The target is a DUF2442 domain-containing protein from Pseudomonadota.

Target sequence: MAIQATVTTVYGEERLLYIRLNNMETSNHGVTSQAKFRGFLSMEAYDNKNHFMWEQDIEFIADVSQPLWPQAYEALKAEADLTDAVDLMD

Starting binder: STKEEKAFAILVLNFAELKLTKEEVLKKGAKYLKNDKELLSDLVRFLKKRIDLRIRYDDDPGIATITYKGKEITVPADAEIDFDINN

This is the structural model for those sequences.
Amino acid sequence: MAIQATVTTVYGEERLLYIRLNNMETSNHGVTSQAKFRGFLSMEAYDNKNHFMWEQDIEFIADVSQPLWPQAYEALKAEADLTDAVDLMD
Amino acid sequence: STKEEKAFAILVLNFAELKLTKEEVLKKGAKYLKNDKELLSDLVRFLKKRIDLRIRYDDDPGIATITYKGKEITVPADAEIDFDINN
């Protein structure tokens, strides 16, 4: 699961990146979870283990008894104000 | 971790990833957890919000950890139930 969205890279350029969940940890309290997302030039760049160009940490309220990945990605879109975000199937 | 515990963890992970529906999790749970009725019962309770599970996921080094009754069950982050449980 991934999204494509325009962000300001670590080099200061606005670019359309391939963004995916890098790591996540849910809380024992079921209230606040943490996730980190990383942006790559493309899916191919990610597959080739190229450097990420953008990174975002988020916190969100997770319902662990429901699919977590959709919850994390929607929280990212809202927190980072990714108005042009497009969901990618792979 | 036992084979059943790893299957339980992979099912929880694949559900969290939207790789499996709730119905698919239950069907595969009945298949892979048939020899551990407590784990199967707790899988059902998890889907009904009667127990909480903690999930930790790392794309690199490619590890996922499910905490169940204070025990950490570690599986590959890319684990898929029908491919990884038969190892």

None of these binders has been made or tested, so every structure and binding effect here is a prediction.

## Mutant 1

For E17Q+I55V, the predicted outcome is a gain of affinity. In the binder's first helix, Q17 rests against target W69, as the glutamate did. On the first strand, V55 keeps its backbone hydrogen bonds with target T26, while its side chain moves from target V64 to L68. Binder L13 loses its packing against target W69, and binder R54 its salt bridge to target E25. Valine may fit better, or a neutral residue may suit the tryptophan; we cannot separate the two. This mutant becomes our template.

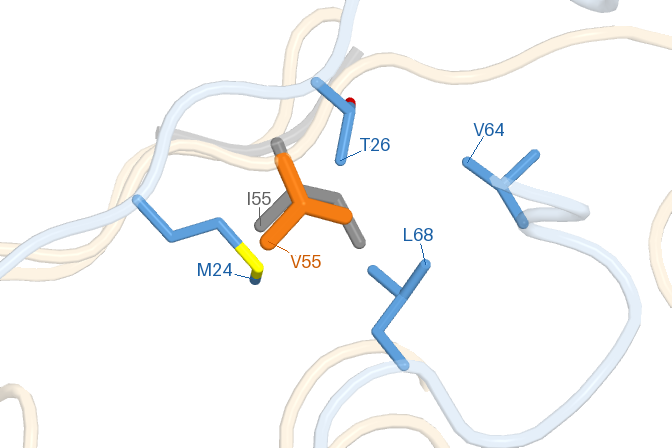
I55V near target M24, T26, V64 and L68, with the old side chain gray, the new one orange and target residues blue. Each close-up shows one of several predicted models, with close polar atoms joined by dashes; the text counts only contacts that most of the models share.

## Mutant 2

V55D+Y57P is expected to weaken the complex greatly, and no reliable bound arrangement emerges. In the template, these strand residues pair their backbones with target T26 and M24. Proline lacks the amide hydrogen for such pairing, and aspartate would put a charge beside target L68. Either could disrupt the strand, and we keep neither.

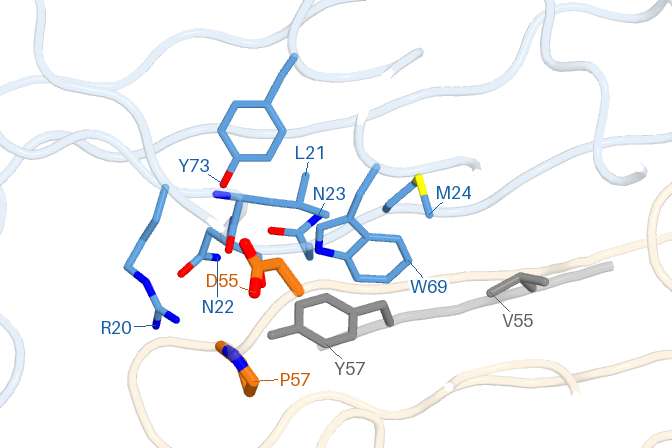
V55D+Y57P laid onto the template's pose, near target R20 through M24, W69 and Y73.

## Mutant 3

Under Q17F+Y57H, the modelled interface becomes much weaker. F17 still lies against target W69. H57 keeps the backbone bond to target M24 and touches W69, but no longer reaches L21 and N22. Binder A16, L18 and F46 also lose some packing, despite new contacts from D52 and R54. The smaller ring probably fills the tyrosine's place poorly, though F17 may contribute. The template stays.

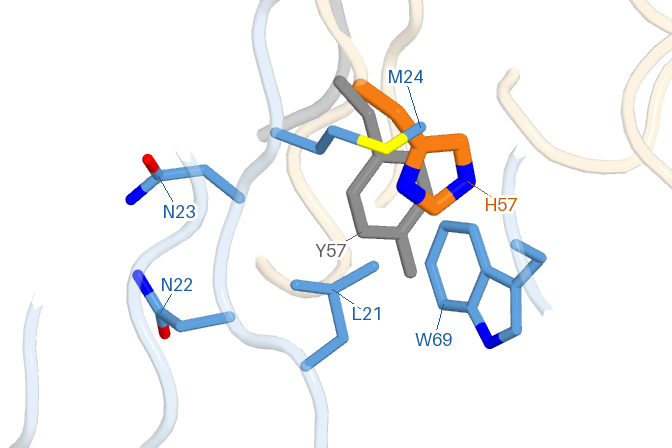
Y57H beside target L21, N22, N23, M24 and W69.

## Mutant 4

What F46L+R54K+D84F produces is tighter predicted binding. In the third helix, L46 keeps the contact with target V64 and gives up S65. On the strand, K54 settles against target S27, which the arginine only grazed. Position 84, in the fourth helix, has no lasting target contact with either side chain. These modest shifts do not clearly explain the gain. All three edits enter the template.

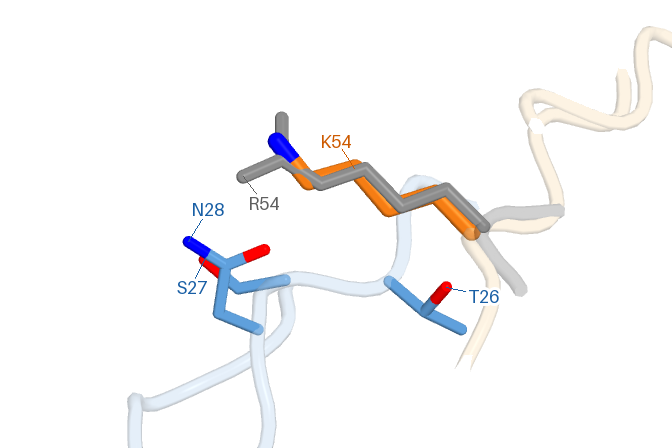
R54K beside target T26, S27 and N28.

## Mutant 5

Under F15V+D59E, predicted affinity drops sharply. Binder F15 spreads from the first helix across target S65, Q66 and P67, whereas valine only brushes P67. In the loop after the strand, E59 preserves the aspartate's contacts: a salt bridge to target R20, and hydrogen bonds and packing with N22 and Y46. Binder K49 and D52 lose their links to target D63 and H29. Losing the broad ring looks the likelier cause, and we keep the template.

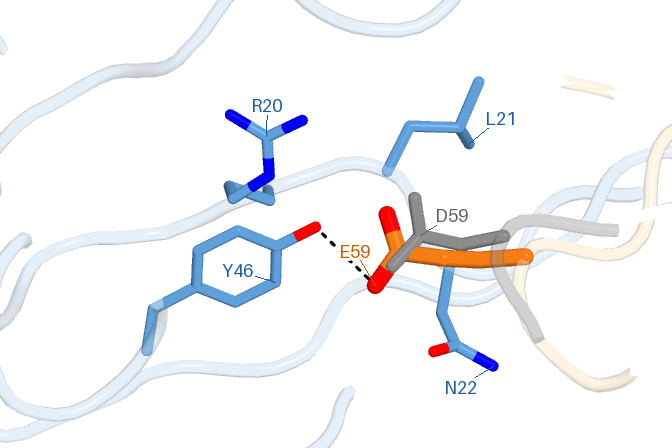
D59E among target R20, L21, N22 and Y46.

## Mutant 6

The computed effect of K27E+E72D on binding is roughly neutral. These positions, in the binder's second helix and third strand, make no sustained target contact before or after, which presumably explains why even a charge reversal passes unnoticed. Neither edit is kept.

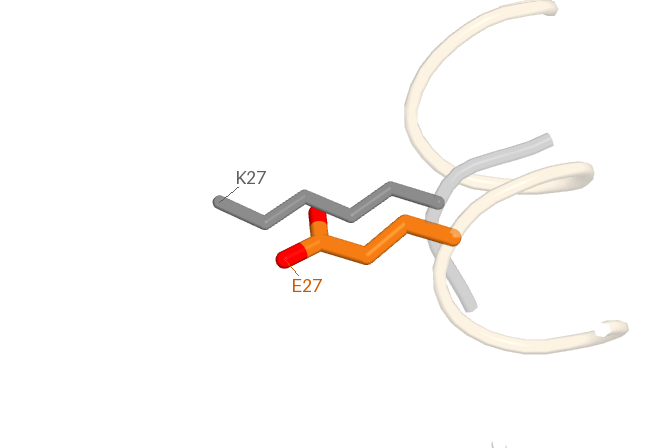
K27E, with no target residue close enough to draw.

## Mutant 7

For A16Q+D52L+Y57F, the predicted outcome is a large loss of affinity, with no trustworthy placement of the binder. In the template, A16 nestles against target L68 and W69, bonding to their backbone, and glutamine may crowd that approach. Leucine cannot make the side-chain hydrogen bond from loop residue D52 to target H29, and F57 lacks the tyrosine hydroxyl. We cannot apportion the loss, and the template stands.

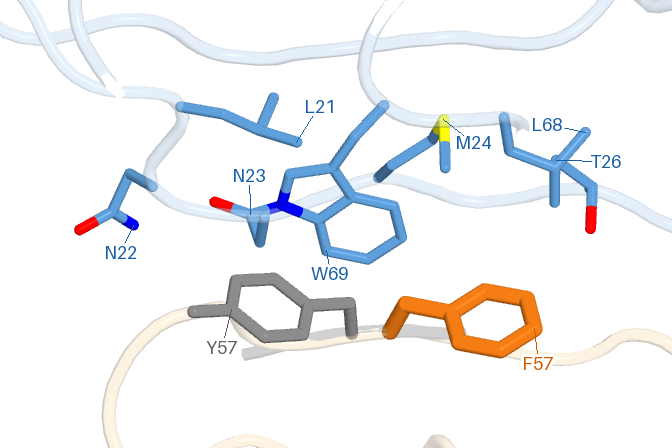
Y57F near target L21 through M24, T26, L68 and W69.

## Mutant 8

N35G+K54R+V55E is expected to weaken the complex severely, again leaving the binding geometry unresolved. Loop residue N35 has no regular target contact, and arginine at 54 was present in earlier complexes. Suspicion therefore falls on E55, which, like the aspartate before it, brings a charge to where valine meets target L68. We discard these edits.

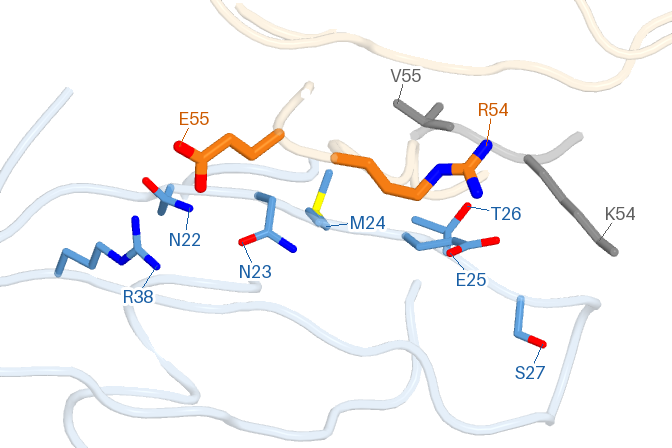
K54R+V55E laid onto the template's pose, near target N22 through S27 and R38.

## Mutant 9

Under A16V+K22T+V55Y, the predicted interface becomes far weaker. V16 keeps its backbone bonds but stops packing against target W69. T22, in the second helix, loses a glancing contact with target S65 and Q66. Y55 actually adds packing against target M24 and T26 and a hydrogen bond to W69, while binder K49, D52 and K54 each lose packing. Perhaps two bulkier residues beside target L68 unsettle the fit; extra contacts need not mean a better design. The template is unchanged.

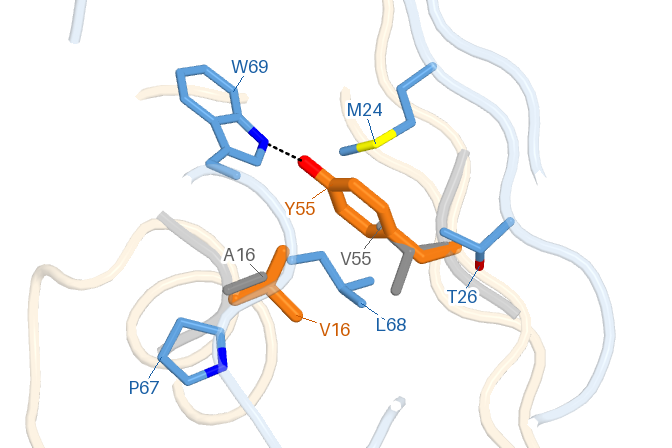
A16V+V55Y around target M24, T26, P67, L68 and W69.

## Mutant 10

What A16K+L46F+L47M produces is much weaker predicted binding. K16 loses the backbone bonds to target L68 and W69. F46 leaves target V64 and merely skims N28, its helix neighbour M47 loses a faint contact with S65, and binder K49 lets go of target D63 and S65. The binder appears to have shifted. Since the starting design accommodated F46, lysine at 16 is the stronger suspect. Nothing carries forward.

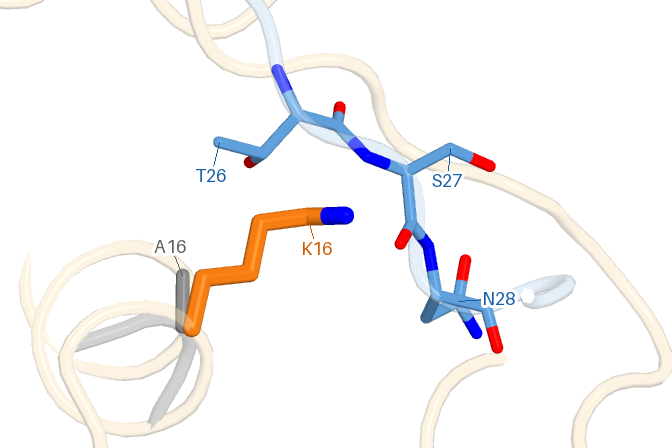
A16K near target T26, S27 and N28, with the old binder laid onto the new pose.

## Mutant 11

Under K49G+D59E, predicted affinity holds about steady. Glycine removes the loop's salt bridge to target D63 and most of its contact with S65, so these seem dispensable. E59 again keeps the aspartate's partners, although binder Y57 loses target L21. This tolerance for E59 points further toward F15V as the trouble in mutant 5. We stay with the template.

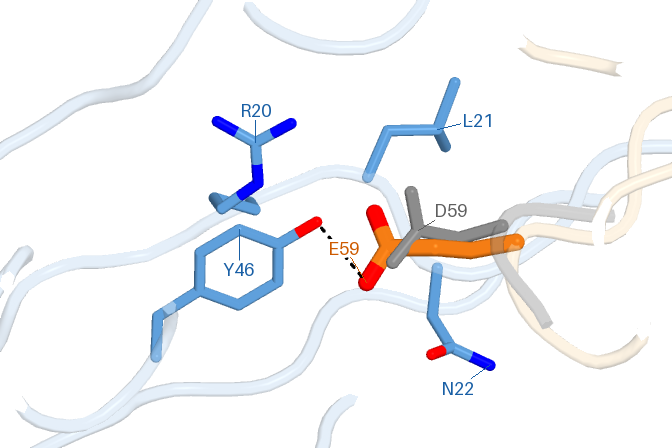
D59E with target R20, L21, N22 and Y46.

## Mutant 12

The computed effect of F15M+L18F+L47E on binding is detrimental. M15 retains target S65 but loses Q66 and P67. In the loop after the first helix, F18 keeps target P67 and trades M1 for P70. E47 only grazes target S65, as leucine did, and binder K49 loses its contacts. A flexible methionine may be a poor substitute for a flat ring against proline, though the other edits could matter. We set all three aside.

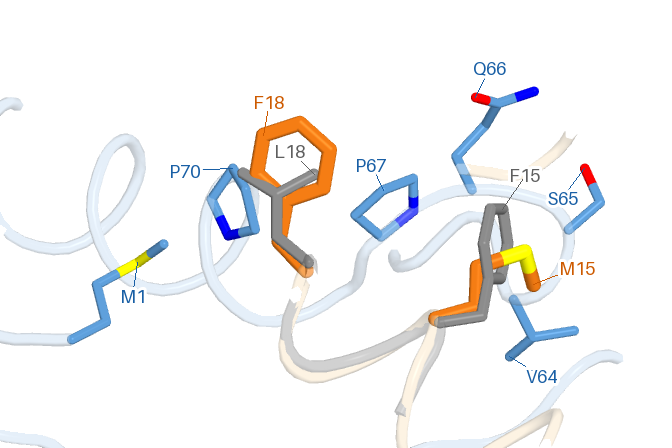
F15M+L18F near target M1, V64 through P67, and P70.

## Mutant 13

For L46F+K54A+D59Q, the predicted outcome is a loss of affinity. F46 regains target S65 alongside V64, while A54 gives up S27. Q59 keeps the hydrogen bonds to target N22 and Y46 but, being neutral, cannot form the salt bridge to R20. Set beside the tolerated glutamate, this suggests the charge is useful, although the edits at 46 and 54 may share the cost. The template remains.

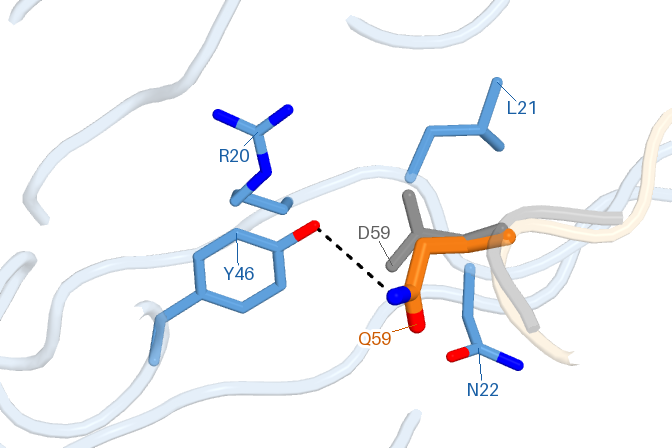
D59Q beside target R20, L21, N22 and Y46.

## Mutant 14

K49G+K54R+F84Y is expected to leave the complex essentially unchanged. G49 again gives up the salt bridge to target D63, R54 only brushes target T26, S27 and N28, and Y84 has no lasting contact. Binder Y57 picks up target N23. Lysine at 54 thus seems unnecessary, and probably does not explain mutant 4 by itself. These edits are not adopted.

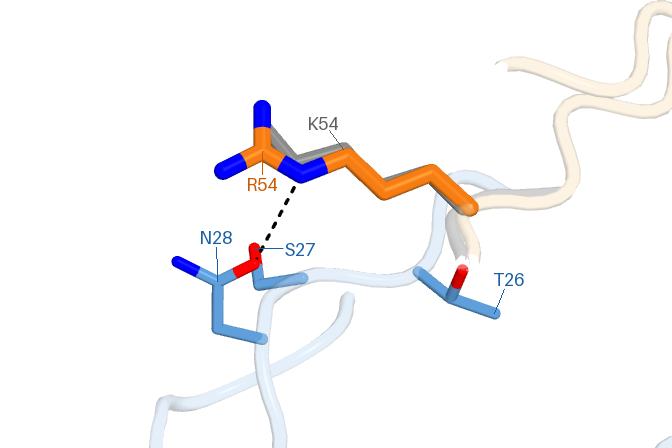
K54R alongside target T26, S27 and N28.

## Mutant 15

Under A16R+K54S, the modelled interface becomes much weaker. R16 abandons target L68 and W69, instead bonding to the S27 backbone and touching V64. S54 scarcely reaches target T26 and S27. Binder V55 loses target L68, and binder D52 switches from target H29 to N28. As with lysine, a long, positive side chain at 16 seems to displace the helix. We retain the template.

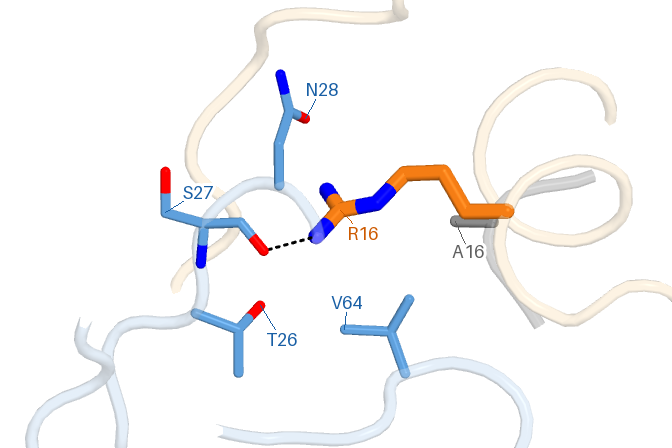
A16R near target T26, S27, N28 and V64, with the old binder laid onto the new pose.

## Mutant 16

What L13S+A16S produces is far weaker predicted binding. Both helix positions lose steady contact, including L13's light touch on target W69 and A16's backbone bonds. Binder I51 and L53 now bond to target N28, and K54 to E25, suggesting a different seating. Serine is small, so bulk cannot be the whole story: making this face polar, or destabilizing the helix, may also hurt. Neither edit is kept.

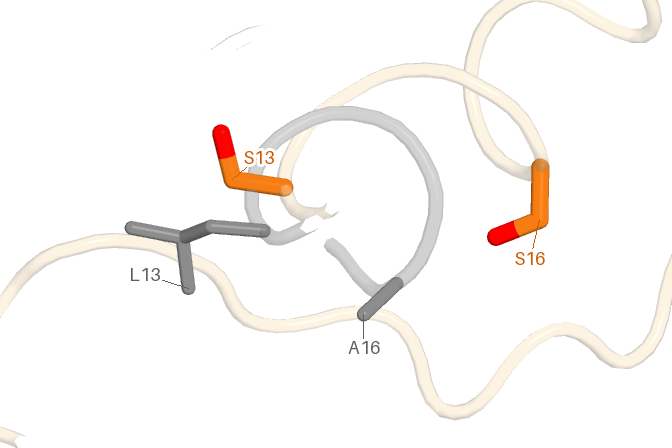
L13S+A16S, with the old binder laid onto the new pose and no target residue close enough to draw.

## Mutant 17

Under A16E+L53R+R56H, predicted affinity goes down. E16 keeps the backbone bonds and adds a hydrogen bond to target T26, but loses packing against W69. Loop residue R53 makes new hydrogen bonds to target S27 and N28, and strand residue H56 adds one to E25. Binder D52 moves from target H29 to N28. The added polar bonds may not repay the cost of a charge in alanine's snug position. The template holds.

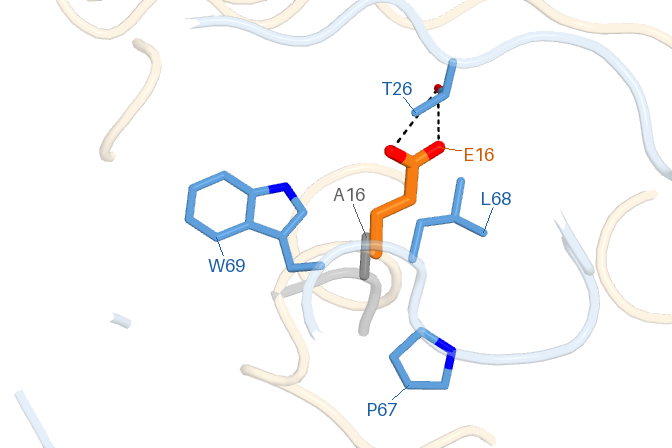
A16E among target T26, P67, L68 and W69.

## Mutant 18

The computed effect of K22E+K49E+V55A on binding is strongly detrimental. E22 loses its faint target contacts, and E49 replaces the salt bridge with a like charge near target D63. A55 keeps backbone pairing with target T26 but loses a further bond there and the packing against L68. Binder D52 also releases target H29. Since glycine is tolerated at 49, repulsion or the missing valine bulk is likelier to matter than the lost salt bridge. We drop these edits.

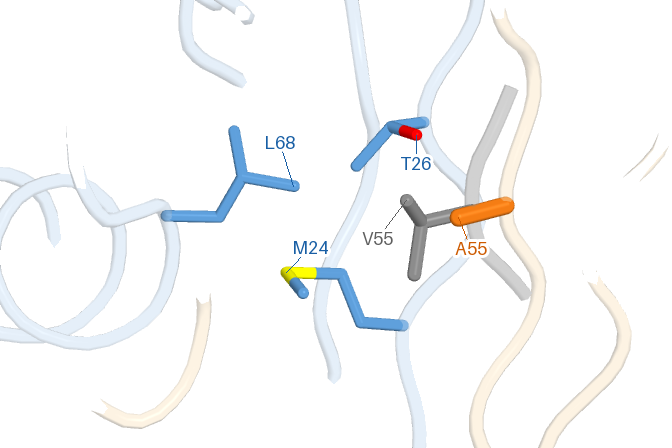
V55A near target M24, T26 and L68.

## What this target wants

The best design is mutant 4, carrying E17Q+F46L+R54K+I55V+D84F. It is predicted to bind far better than the starting binder, with a confidently modelled interface.

Final binder: STKEEKAFAILVLNFAQLKLTKEEVLKKGAKYLKNDKELLSDLVRLLKKRIDLKVRYDDDPGIATITYKGKEITVPADAEIDFFINN

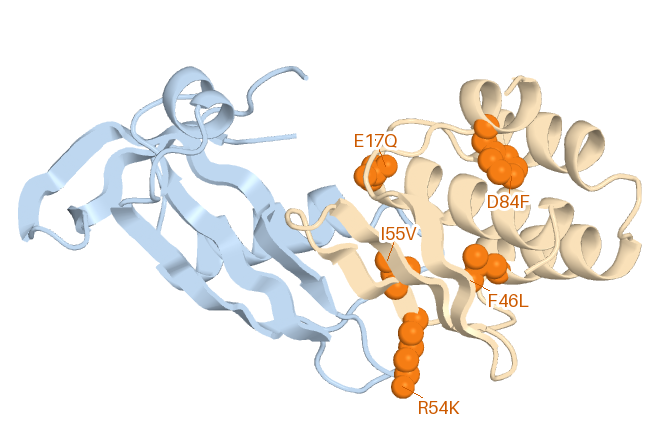
The final complex, with the target pale blue, the binder pale orange and side chains that differ from the start as orange spheres.

Every mutant combines edits, so the preferences at each position are inferences. The predictions favor a binder strand paired with target N22, M24 and T26. It needs a medium, branched hydrophobic residue at 55, with valine meeting target L68, and tyrosine at 57 against target L21, N22 and W69. Just beyond it, aspartate or glutamate at 59 pairs with target R20.

On the first helix, the predictions favor phenylalanine at 15 across target S65 through P67, and alanine at 16 against target L68 and W69; every mutant replacing that alanine fares worse. Binder Q17, L18 and L46 supply supporting packing. Positions 27 and 72 appear tolerant, 54 takes lysine or arginine, and the salt bridge from 49 seems optional.

The models argue against shrinking binder F15 or Y57, putting proline in the pairing strand, placing an acidic, very small or bulky residue at 55, or facing target D63 with another acid. Above all, they favor keeping the backbone hydrogen bonds and the close fit around target L68 and W69.